# Designing a nanobody against a clostridial Imm63 family immunity protein

A phenylalanine stood out from one helix of the target, an Imm63 family immunity protein from *Clostridium*, offering a broad nonpolar ring with acidic side chains close by. A 112-residue nanobody was modelled against this site. All structures and outcomes here were computed, and no affinity was measured.

Target sequence (possibly a single domain): MKKSAYHYVISEKRQEIKHQVTKNLDELLYSTFKYITFEMACDYEVRNRMEGQDFRRLLFNKQLELINLISEEFSLLLKTEIEVILKKYPFKD

Starting nanobody: EVQLVESGGGLVQAGGSLRLSCVASGIISFMLYMAWYRQPPGNERDWVATIRASKLDYADSVKGRFTVSRDNAKNTLYLQMNSLEPEDTATYYCWDNLIGIWGQGTLVTVSS

Predicted complex (target, then binder):
């Protein structure tokens, strides 16, 4: 009984540590891919700029498209961040 | 409300160095698309440098002398200015390109 309870407690601790490491990795990956896809989206927008349109339309749409190829979950996170920006600083076109 | 506040300007002799800071407040800031501009006395505002994610671009007149860096933990953009010349005298502004706002500026005076 005591030896069984000891192994059970150790197993639960190992699972908690694995969960925390996975969460931190997900946060790092999201930040990294957000930077990468932002650079790519900027290059796309500069090359395809539409006169008379807020440049952020092409930029944000392309970044969302690119990050979605990596992770649908990351795309949803990014969309939420963009919506916060646009609520305060809407498109001007 | 989002604000950009520049600091670190002052009087410095030619050949000297200054480090300017631009602190962003009140935003979920990406600071991913920022720039430095300067307005010499009696002139229009001139582009100095841009940071776009990890890509840096500089005006020819400051290449090799000025360096932009960013500290995301502090929401701060930096401009390290070395080998300053009297022609660098200007009010320096930071600009957030994604939301279209300017800071209030910091004066740099370079004496001969």
């Amino acid at each position: 009984m005591k030896k069984s309870a000891y192994h059970y407690v150790i197993s639960e601790k190992r699972q908690e540590i694995k969960h925390q490491v996975t969460k931190n990795l997900d946060e790092l990956l999201y930040s990294t891919f957000k930077y990468i896809t932002f650079e790519m989206a900027c290059d796309y927008e500069v090359r395809n700029r539409m006169e008379g349109q807020d440049f952020r339309r092409l930029l944000f749409n392309k970044q969302l498209e690119l990050i979605n190829l990596i992770s649908e979950e990351f795309s949803l996170l990014l969309k939420t961040e963009i919506e916060v920006i646009l609520k305060k600083y809407p498109f001007k076109d | 409300e989002v604000q950009l506040v520049e600091s670190g300007g002052g009087l410095v002799q030619a050949g000297g160095s200054l480090r300017l800071s631009c602190v962003a407040s009140g935003i979920i800031s990406f600071m991913l698309y920022m720039a430095w501009y300067r307005q010499p006395p009696g002139n229009e505002r001139d582009w100095v440098a841009t940071i776009r994610a990890s890509k840096l671009d500089y005006a020819d007149s400051v290449k090799g002398r000025f360096t932009v860096s960013r500290d995301n933990a502090k929401n701060t953009l930096y401009l390290q200015m070395n080998s300053l010349e009297p022609e660098d005298t200007a009010t320096y502004y930071c600009w957030d390109n994604l939301i279209g706002i300017w800071g209030q500026g910091t004066l740099v005076t370079v004496s001969s």

Residues were numbered sequentially along each chain, without an antibody numbering scheme. The target's Phe38 initially met Leu32, Tyr33 and Leu98 from the binder's complementarity-determining regions (CDRs). Each candidate carried edits to the parent sequence, the best binder design up to that point, and was compared with it.

## Candidate 1

The edits were phenylalanine 30 to tyrosine and leucine 32 to phenylalanine in CDR1, and asparagine 97 to lysine in CDR3. The predicted interaction gained strength, and this became the parent sequence.

Tyr30's added hydroxyl allowed hydrogen bonds to the target's Lys34 and Glu81, where phenylalanine had only packed. Phe32 kept contact with the target's Tyr35 and Phe38, and Lys97 lay against its Phe55, which asparagine had only grazed. Any of these edits could have contributed.

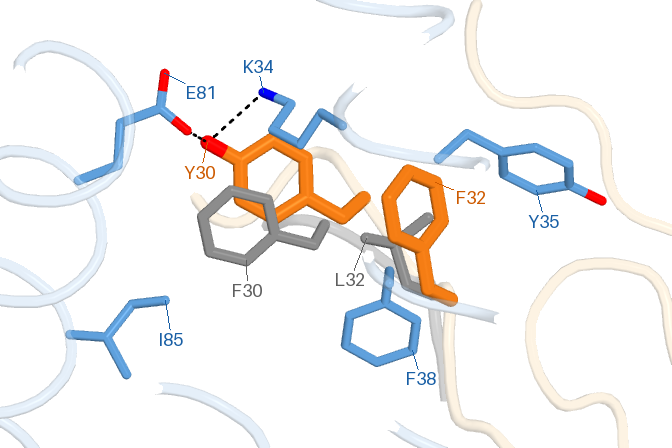
Phenylalanine 30 to tyrosine and leucine 32 to phenylalanine near the target's Lys34, Tyr35, Phe38 and Glu81, with old side chains gray, new ones orange and target residues blue. Each close-up shows one of several predicted models, with close polar atoms joined by dashes; the description keeps to bonds found in a majority of the models.

## Candidate 2

Tyrosine 30 to phenylalanine and phenylalanine 32 to leucine were combined with lysine 97 to phenylalanine. The target was predicted to be engaged far worse than by the parent sequence.

Without its hydroxyl, residue 30 lost the hydrogen bonds to the target's Lys34 and Glu81, and Phe97 scarcely reached the target's Phe55. The binder's Arg52 and Lys55 also lost their salt bridges to the target's Asp43.

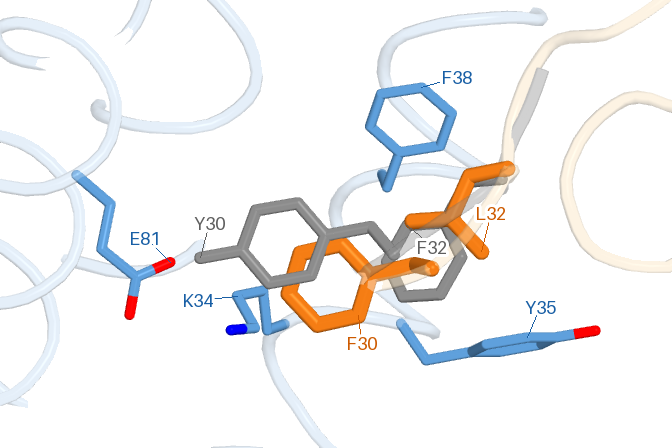
Tyrosine 30 to phenylalanine and phenylalanine 32 to leucine beside the target's Lys34, Tyr35, Phe38 and Glu81.

## Candidate 3

This candidate changed arginine 52 to tryptophan in CDR2, and lysine 97 to serine and isoleucine 99 to valine in CDR3. In the model, it appeared much worse at binding.

No reliable placement emerged, so explanations were tentative. Tryptophan could not reproduce arginine's salt bridge to the target's Asp43, while the shorter CDR3 side chains offered less surface to the target's Phe55 and Tyr89.

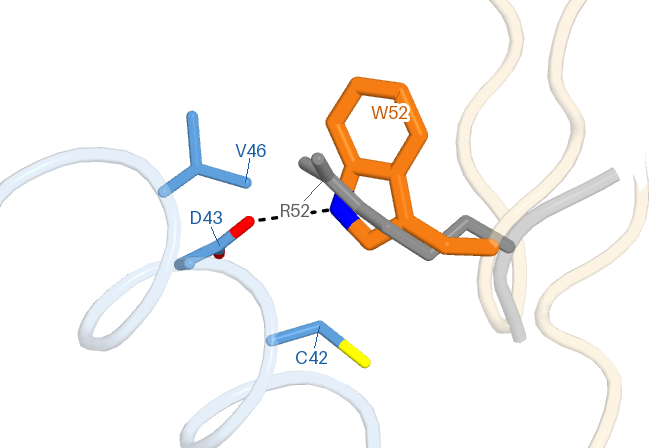
Arginine 52 to tryptophan near the target's Cys42, Asp43 and Val46.

## Candidate 4

After isoleucine 28 to arginine in CDR1, with arginine 52 to histidine and lysine 55 to histidine in CDR2, the predicted affinity was much lower.

Residue 28 had no stable partner before or after. Histidine is shorter and mostly uncharged, and both salt bridges to the target's Asp43 gave way to glancing contact with its Glu39. The binder shifted, and its Phe32 left the target's Tyr35 and Phe38.

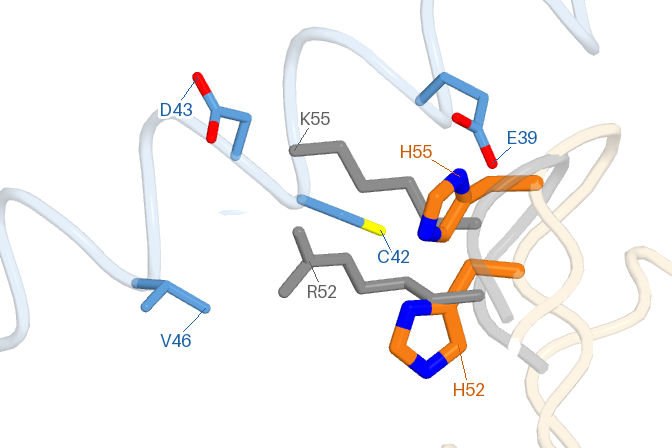
Arginine 52 to histidine and lysine 55 to histidine near the target's Glu39, Cys42, Asp43 and Val46.

## Candidate 5

Arginine 52 to histidine and lysine 55 to asparagine accompanied leucine 98 to tyrosine in CDR3. The modelled interaction lost much of its strength.

The binder could not be positioned with confidence. The edits removed the charges paired with the target's Asp43 and added a hydroxyl where leucine had nestled among the target's Phe38, Phe55, Arg56 and Phe60. Either change might have been costly.

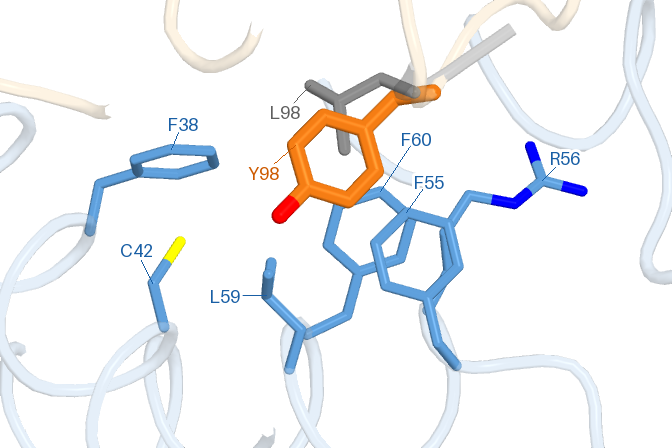
Leucine 98 to tyrosine, overlaid on the parent's pose, among the target's Phe38, Phe55, Arg56 and Phe60.

## Candidate 6

With tyrosine 30 to glutamine and tyrosine 33 to arginine in CDR1, plus serine 54 to aspartate in CDR2, predicted engagement was far poorer.

The binding geometry was again uncertain. Tyr33 had rested on the target's Phe38, Cys42 and Phe55, an unpromising setting for a charge. Ser54 had hydrogen-bonded to the target's Glu39, which aspartate might repel.

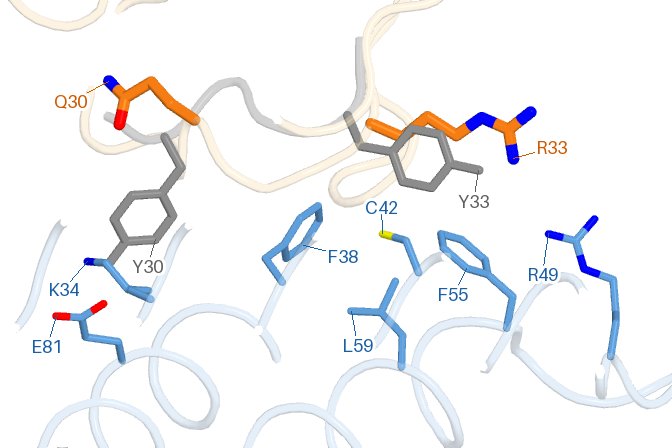
Tyrosine 33 to arginine and tyrosine 30 to glutamine, overlaid on the parent's pose, near the target's Lys34, Phe38, Cys42 and Phe55.

## Candidate 7

The sole edit was leucine 98 to phenylalanine. In the model, it left the binder much worse at binding.

The ring kept the backbone hydrogen bond to the target's Arg56 and reached its Leu59, but no longer packed against its Phe55 or Arg56. The binder's Tyr33 also lost the target's Phe38. In this pose, the larger side chain may have disturbed its neighbours' fit.

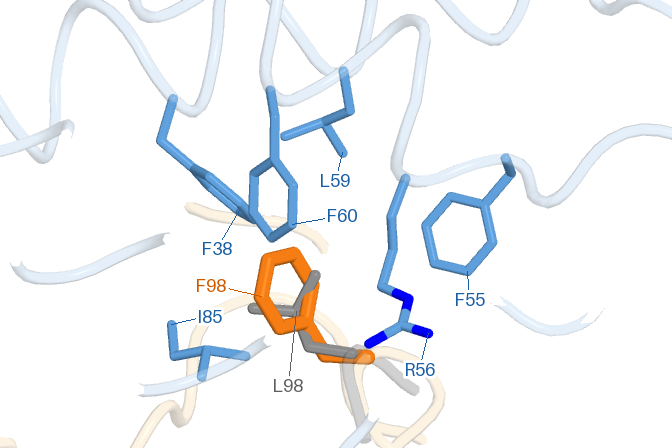
Leucine 98 to phenylalanine among the target's Phe38, Phe55, Arg56, Leu59 and Phe60.

## Candidate 8

After isoleucine 99 to tyrosine in CDR3, the computed affinity fell sharply.

Tyrosine retained the target's Tyr89 and added its Ile85. However, the binder's framework residue Val2 lost its backbone hydrogen bond to that Tyr89, and the binder's Tyr33 left the target's Cys42. The extra bulk apparently cost more than its new contacts supplied.

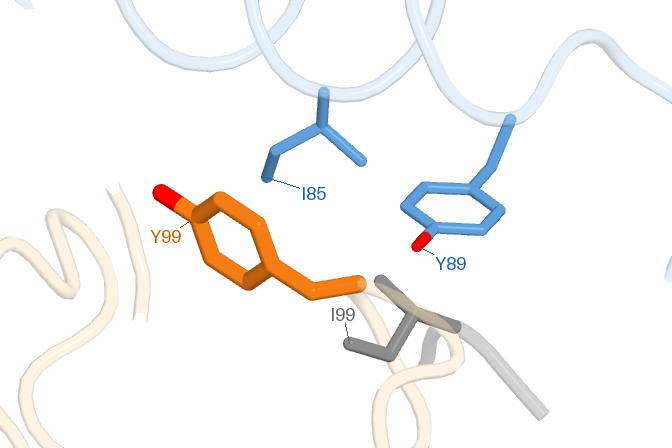
Isoleucine 99 to tyrosine beside the target's Ile85 and Tyr89.

## Candidate 9

CDR1 received isoleucine 28 to lysine, tyrosine 30 to leucine and phenylalanine 32 to glutamine. The predicted interaction was far weaker than the parent's.

Lys28, like isoleucine, found no lasting partner. Leu30 could not hydrogen-bond to the target's Lys34 and Glu81, and Gln32 kept the target's Phe38 but lost its Tyr35. Removing both rings probably thinned this side of the interface.

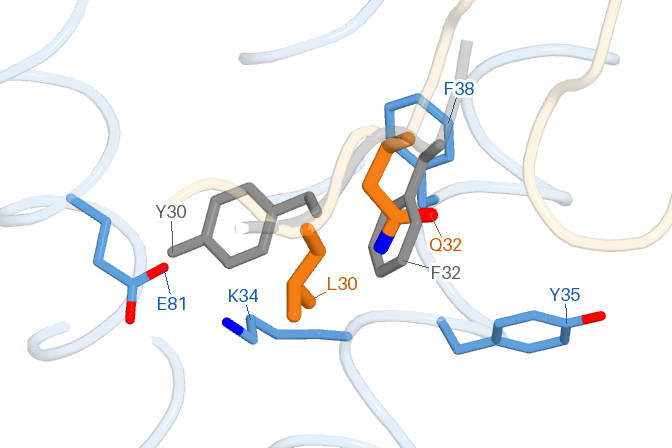
Tyrosine 30 to leucine and phenylalanine 32 to glutamine near the target's Lys34, Tyr35, Phe38 and Glu81.

## Candidate 10

With arginine 52 to glutamate alone, the target was predicted to be engaged better, and this became the parent sequence.

Reversing the charge exchanged a salt bridge to the target's Asp43 for one to its Arg49, and the binder moved. Tyr30 now lay on the target's Tyr35 and Phe38, Phe32 reached its Glu39, and Ile28 met its Ile85. Tyr33 left the target's Phe38 and sat against its Cys42, Val46, Phe55 and Leu59, hydrogen-bonding to its Glu45. The gain may have reflected this whole rearrangement.

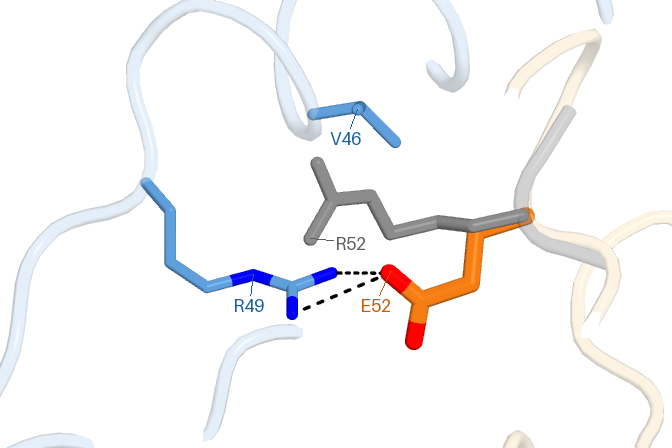
Arginine 52 to glutamate near the target's Val46 and Arg49, with the old binder overlaid on the new pose.

## Candidate 11

The edits were tyrosine 30 to histidine, serine 54 to glutamine and leucine 98 to glutamate. The model suggested that they left the binder worse at binding.

His30 lost the target's Tyr35, and Gln54, like serine, only brushed the target. Glu98 kept the backbone hydrogen bond to the target's Arg56 but none of leucine's packing, as might be expected of a carboxylate among aromatic rings.

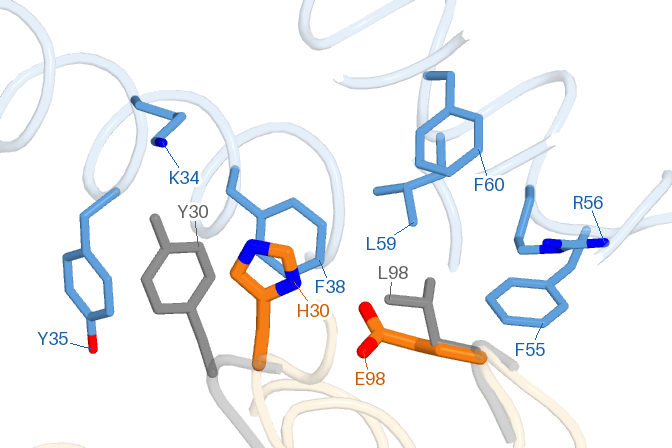
Leucine 98 to glutamate and tyrosine 30 to histidine near the target's Tyr35, Phe38, Phe55, Arg56 and Phe60.

## Candidate 12

After phenylalanine 32 to tyrosine, leucine 98 to tryptophan and isoleucine 99 to valine, the predicted affinity was lower.

Tyr32 gained hydrogen bonds to the target's Tyr35 and Glu39 but stopped packing on the former. Trp98 reached the target's Leu59 yet lost the backbone hydrogen bond to its Arg56, perhaps through crowding. Val99 stayed on the target's Tyr89.

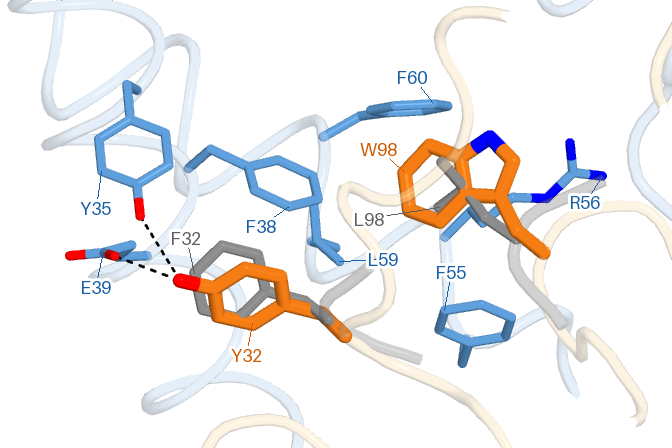
Leucine 98 to tryptophan and phenylalanine 32 to tyrosine near the target's Tyr35, Phe38, Glu39 and Arg56.

## Candidate 13

The edit was glutamate 52 to proline. The computed interaction lost considerable strength.

Proline, uncharged and conformationally restricted, could not pair with the target's Arg49. The binder shifted, and its Tyr30 left the target's Tyr35 and Phe38, suggesting that the salt bridge had helped hold the parent's pose.

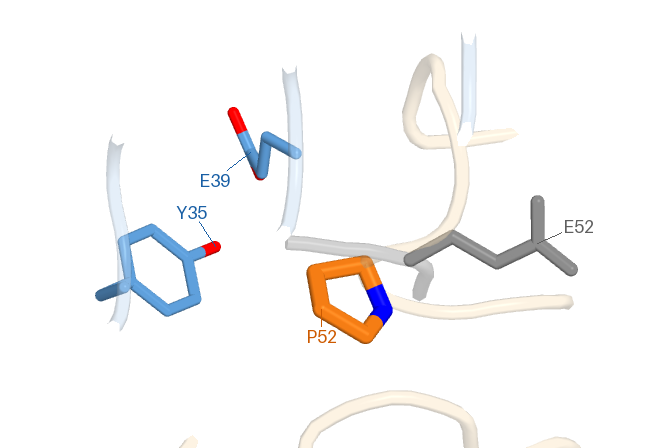
Glutamate 52 to proline near the target's Tyr35 and Glu39, with the old binder overlaid on the new pose.

## Candidate 14

With tyrosine 33 to tryptophan in place, modelled engagement was far worse.

Tryptophan still covered the target's Cys42, Val46 and Phe55 and added its Phe38, but lost its Leu59 and the hydrogen bond to its Glu45. Tyrosine's combination of ring and terminal hydroxyl seemed better matched to this partly polar surface.

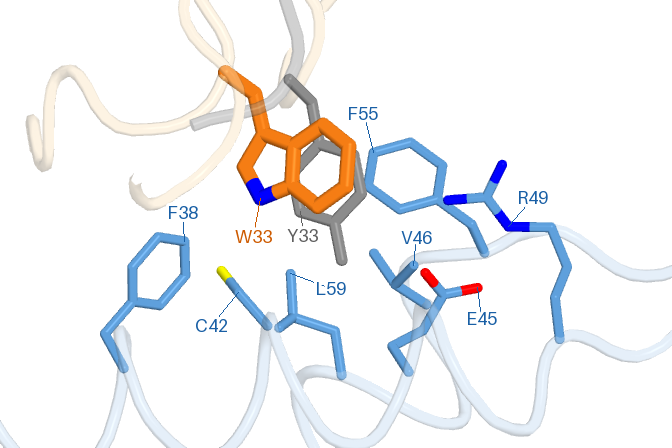
Tyrosine 33 to tryptophan among the target's Phe38, Cys42, Glu45, Val46, Phe55 and Leu59.

## Candidate 15

Tyrosine 30 to valine was joined by lysine 97 to tyrosine and isoleucine 101 to threonine in CDR3. In the model, the binder appeared much poorer at binding.

Val30 lost the target's Tyr35, and Thr101 lost a marginal contact with its Tyr89. Tyr97 preserved packing on the target's Phe55 and removed a positive charge near its Arg49, but any relief was apparently outweighed.

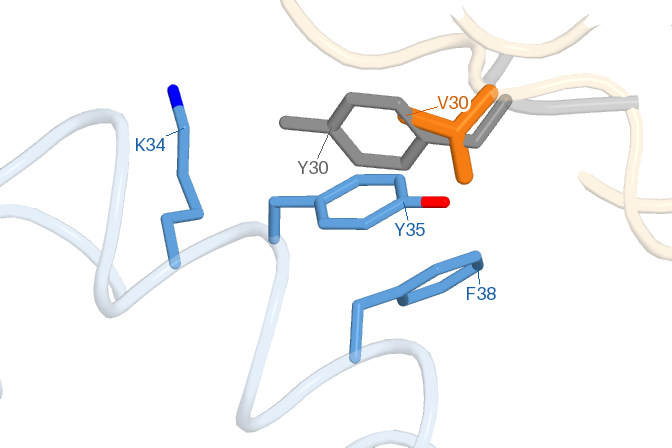
Tyrosine 30 to valine near the target's Lys34, Tyr35 and Phe38.

## Candidate 16

After tyrosine 30 to isoleucine, phenylalanine 32 to lysine and leucine 98 to tryptophan, the expected affinity was far lower.

Lys32 formed a salt bridge with the target's Glu39, but both it and Ile30 lost the target's Tyr35. Trp98 again lacked the backbone hydrogen bond to the target's Arg56. The new charge pair seemed insufficient compensation.

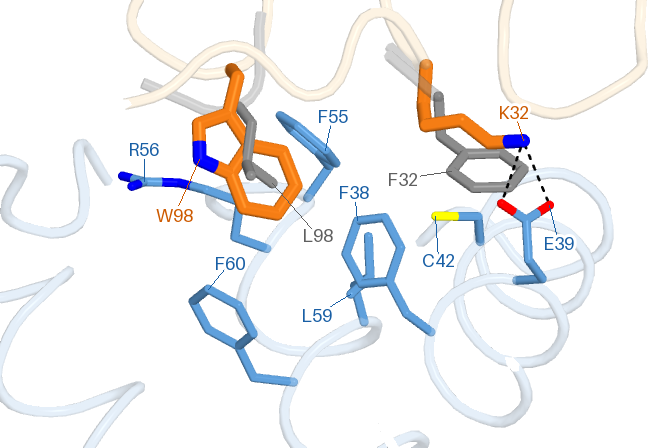
Leucine 98 to tryptophan and phenylalanine 32 to lysine near the target's Phe38, Glu39, Cys42 and Arg56.

## Candidate 17

The edits were isoleucine 28 to leucine, serine 54 to histidine and leucine 98 to phenylalanine. The predicted interaction gained strength, and all three were kept.

Residue 28 moved from the target's Ile85 to its Tyr89. His54 hydrogen-bonded to the target's Glu39 and Asp43, where serine had hardly made contact. Phe98 added the target's Leu59 while preserving all of leucine's contacts, unlike in candidate 7. The altered pose may have accommodated the ring, or the other edits may have offset its cost.

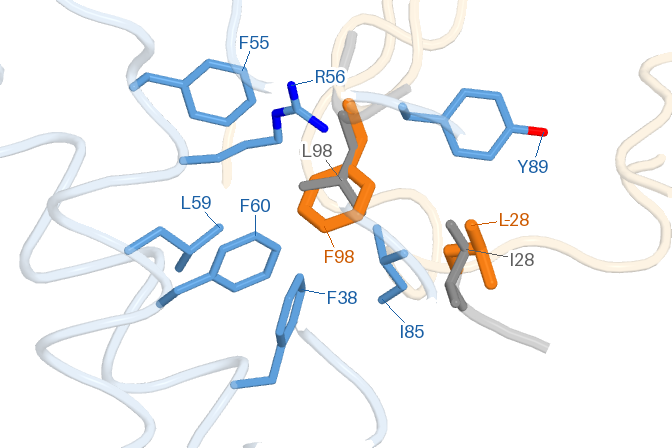
Leucine 98 to phenylalanine and isoleucine 28 to leucine near the target's Phe38, Phe55, Leu59, Ile85 and Tyr89.

## The resulting design

Candidate 17 was the best overall, combining its own edits with those of candidates 1 and 10. It had a confidently modelled interface and was predicted to bind far better than the starting nanobody.

Final sequence: EVQLVESGGGLVQAGGSLRLSCVASGILSYMFYMAWYRQPPGNERDWVATIEAHKLDYADSVKGRFTVSRDNAKNTLYLQMNSLEPEDTATYYCWDKFIGIWGQGTLVTVSS

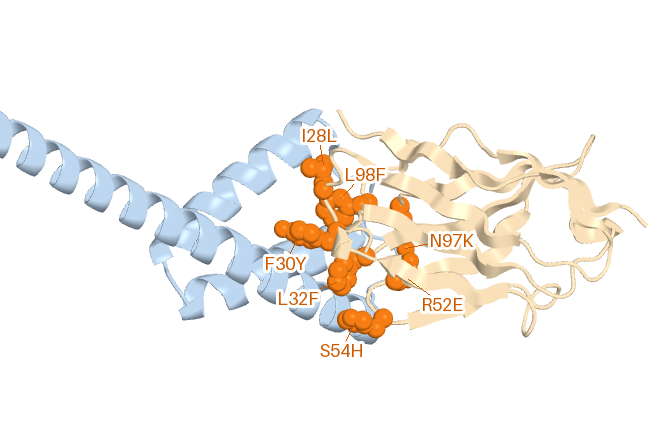
The final complex, with the target pale blue, the binder pale orange and side chains that differ from the start as orange spheres.

## What the target wanted from a binder

The predictions favored aromatic coverage of the target's Tyr35 and Phe38 by binder Tyr30 and Phe32, with Tyr33 packing around the target's Cys42 and Phe55 and bonding to its Glu45. Binder position 98 needed a hydrophobic side chain that preserved the backbone hydrogen bond to the target's Arg56: leucine in either pose, or phenylalanine in the final combination.

At the polar edge, the models favored binder Glu52 opposite the target's Arg49. His54 suited the target's Glu39 and Asp43, and aliphatic residues at binder positions 28 and 99 suited its Tyr89, although His54 and Leu28 were never tested alone. Binder Lys97 was retained despite its unfavorable proximity to the target's Arg49.

The clearest changes to avoid, each tested singly, were tryptophan at binder position 33, proline at 52 and tyrosine at 99. Combinations that replaced Tyr30 or Phe32, or placed glutamate, tyrosine or tryptophan at 98, were also disfavored. Added bulk was a poor predicted bargain when it displaced existing hydrogen bonds.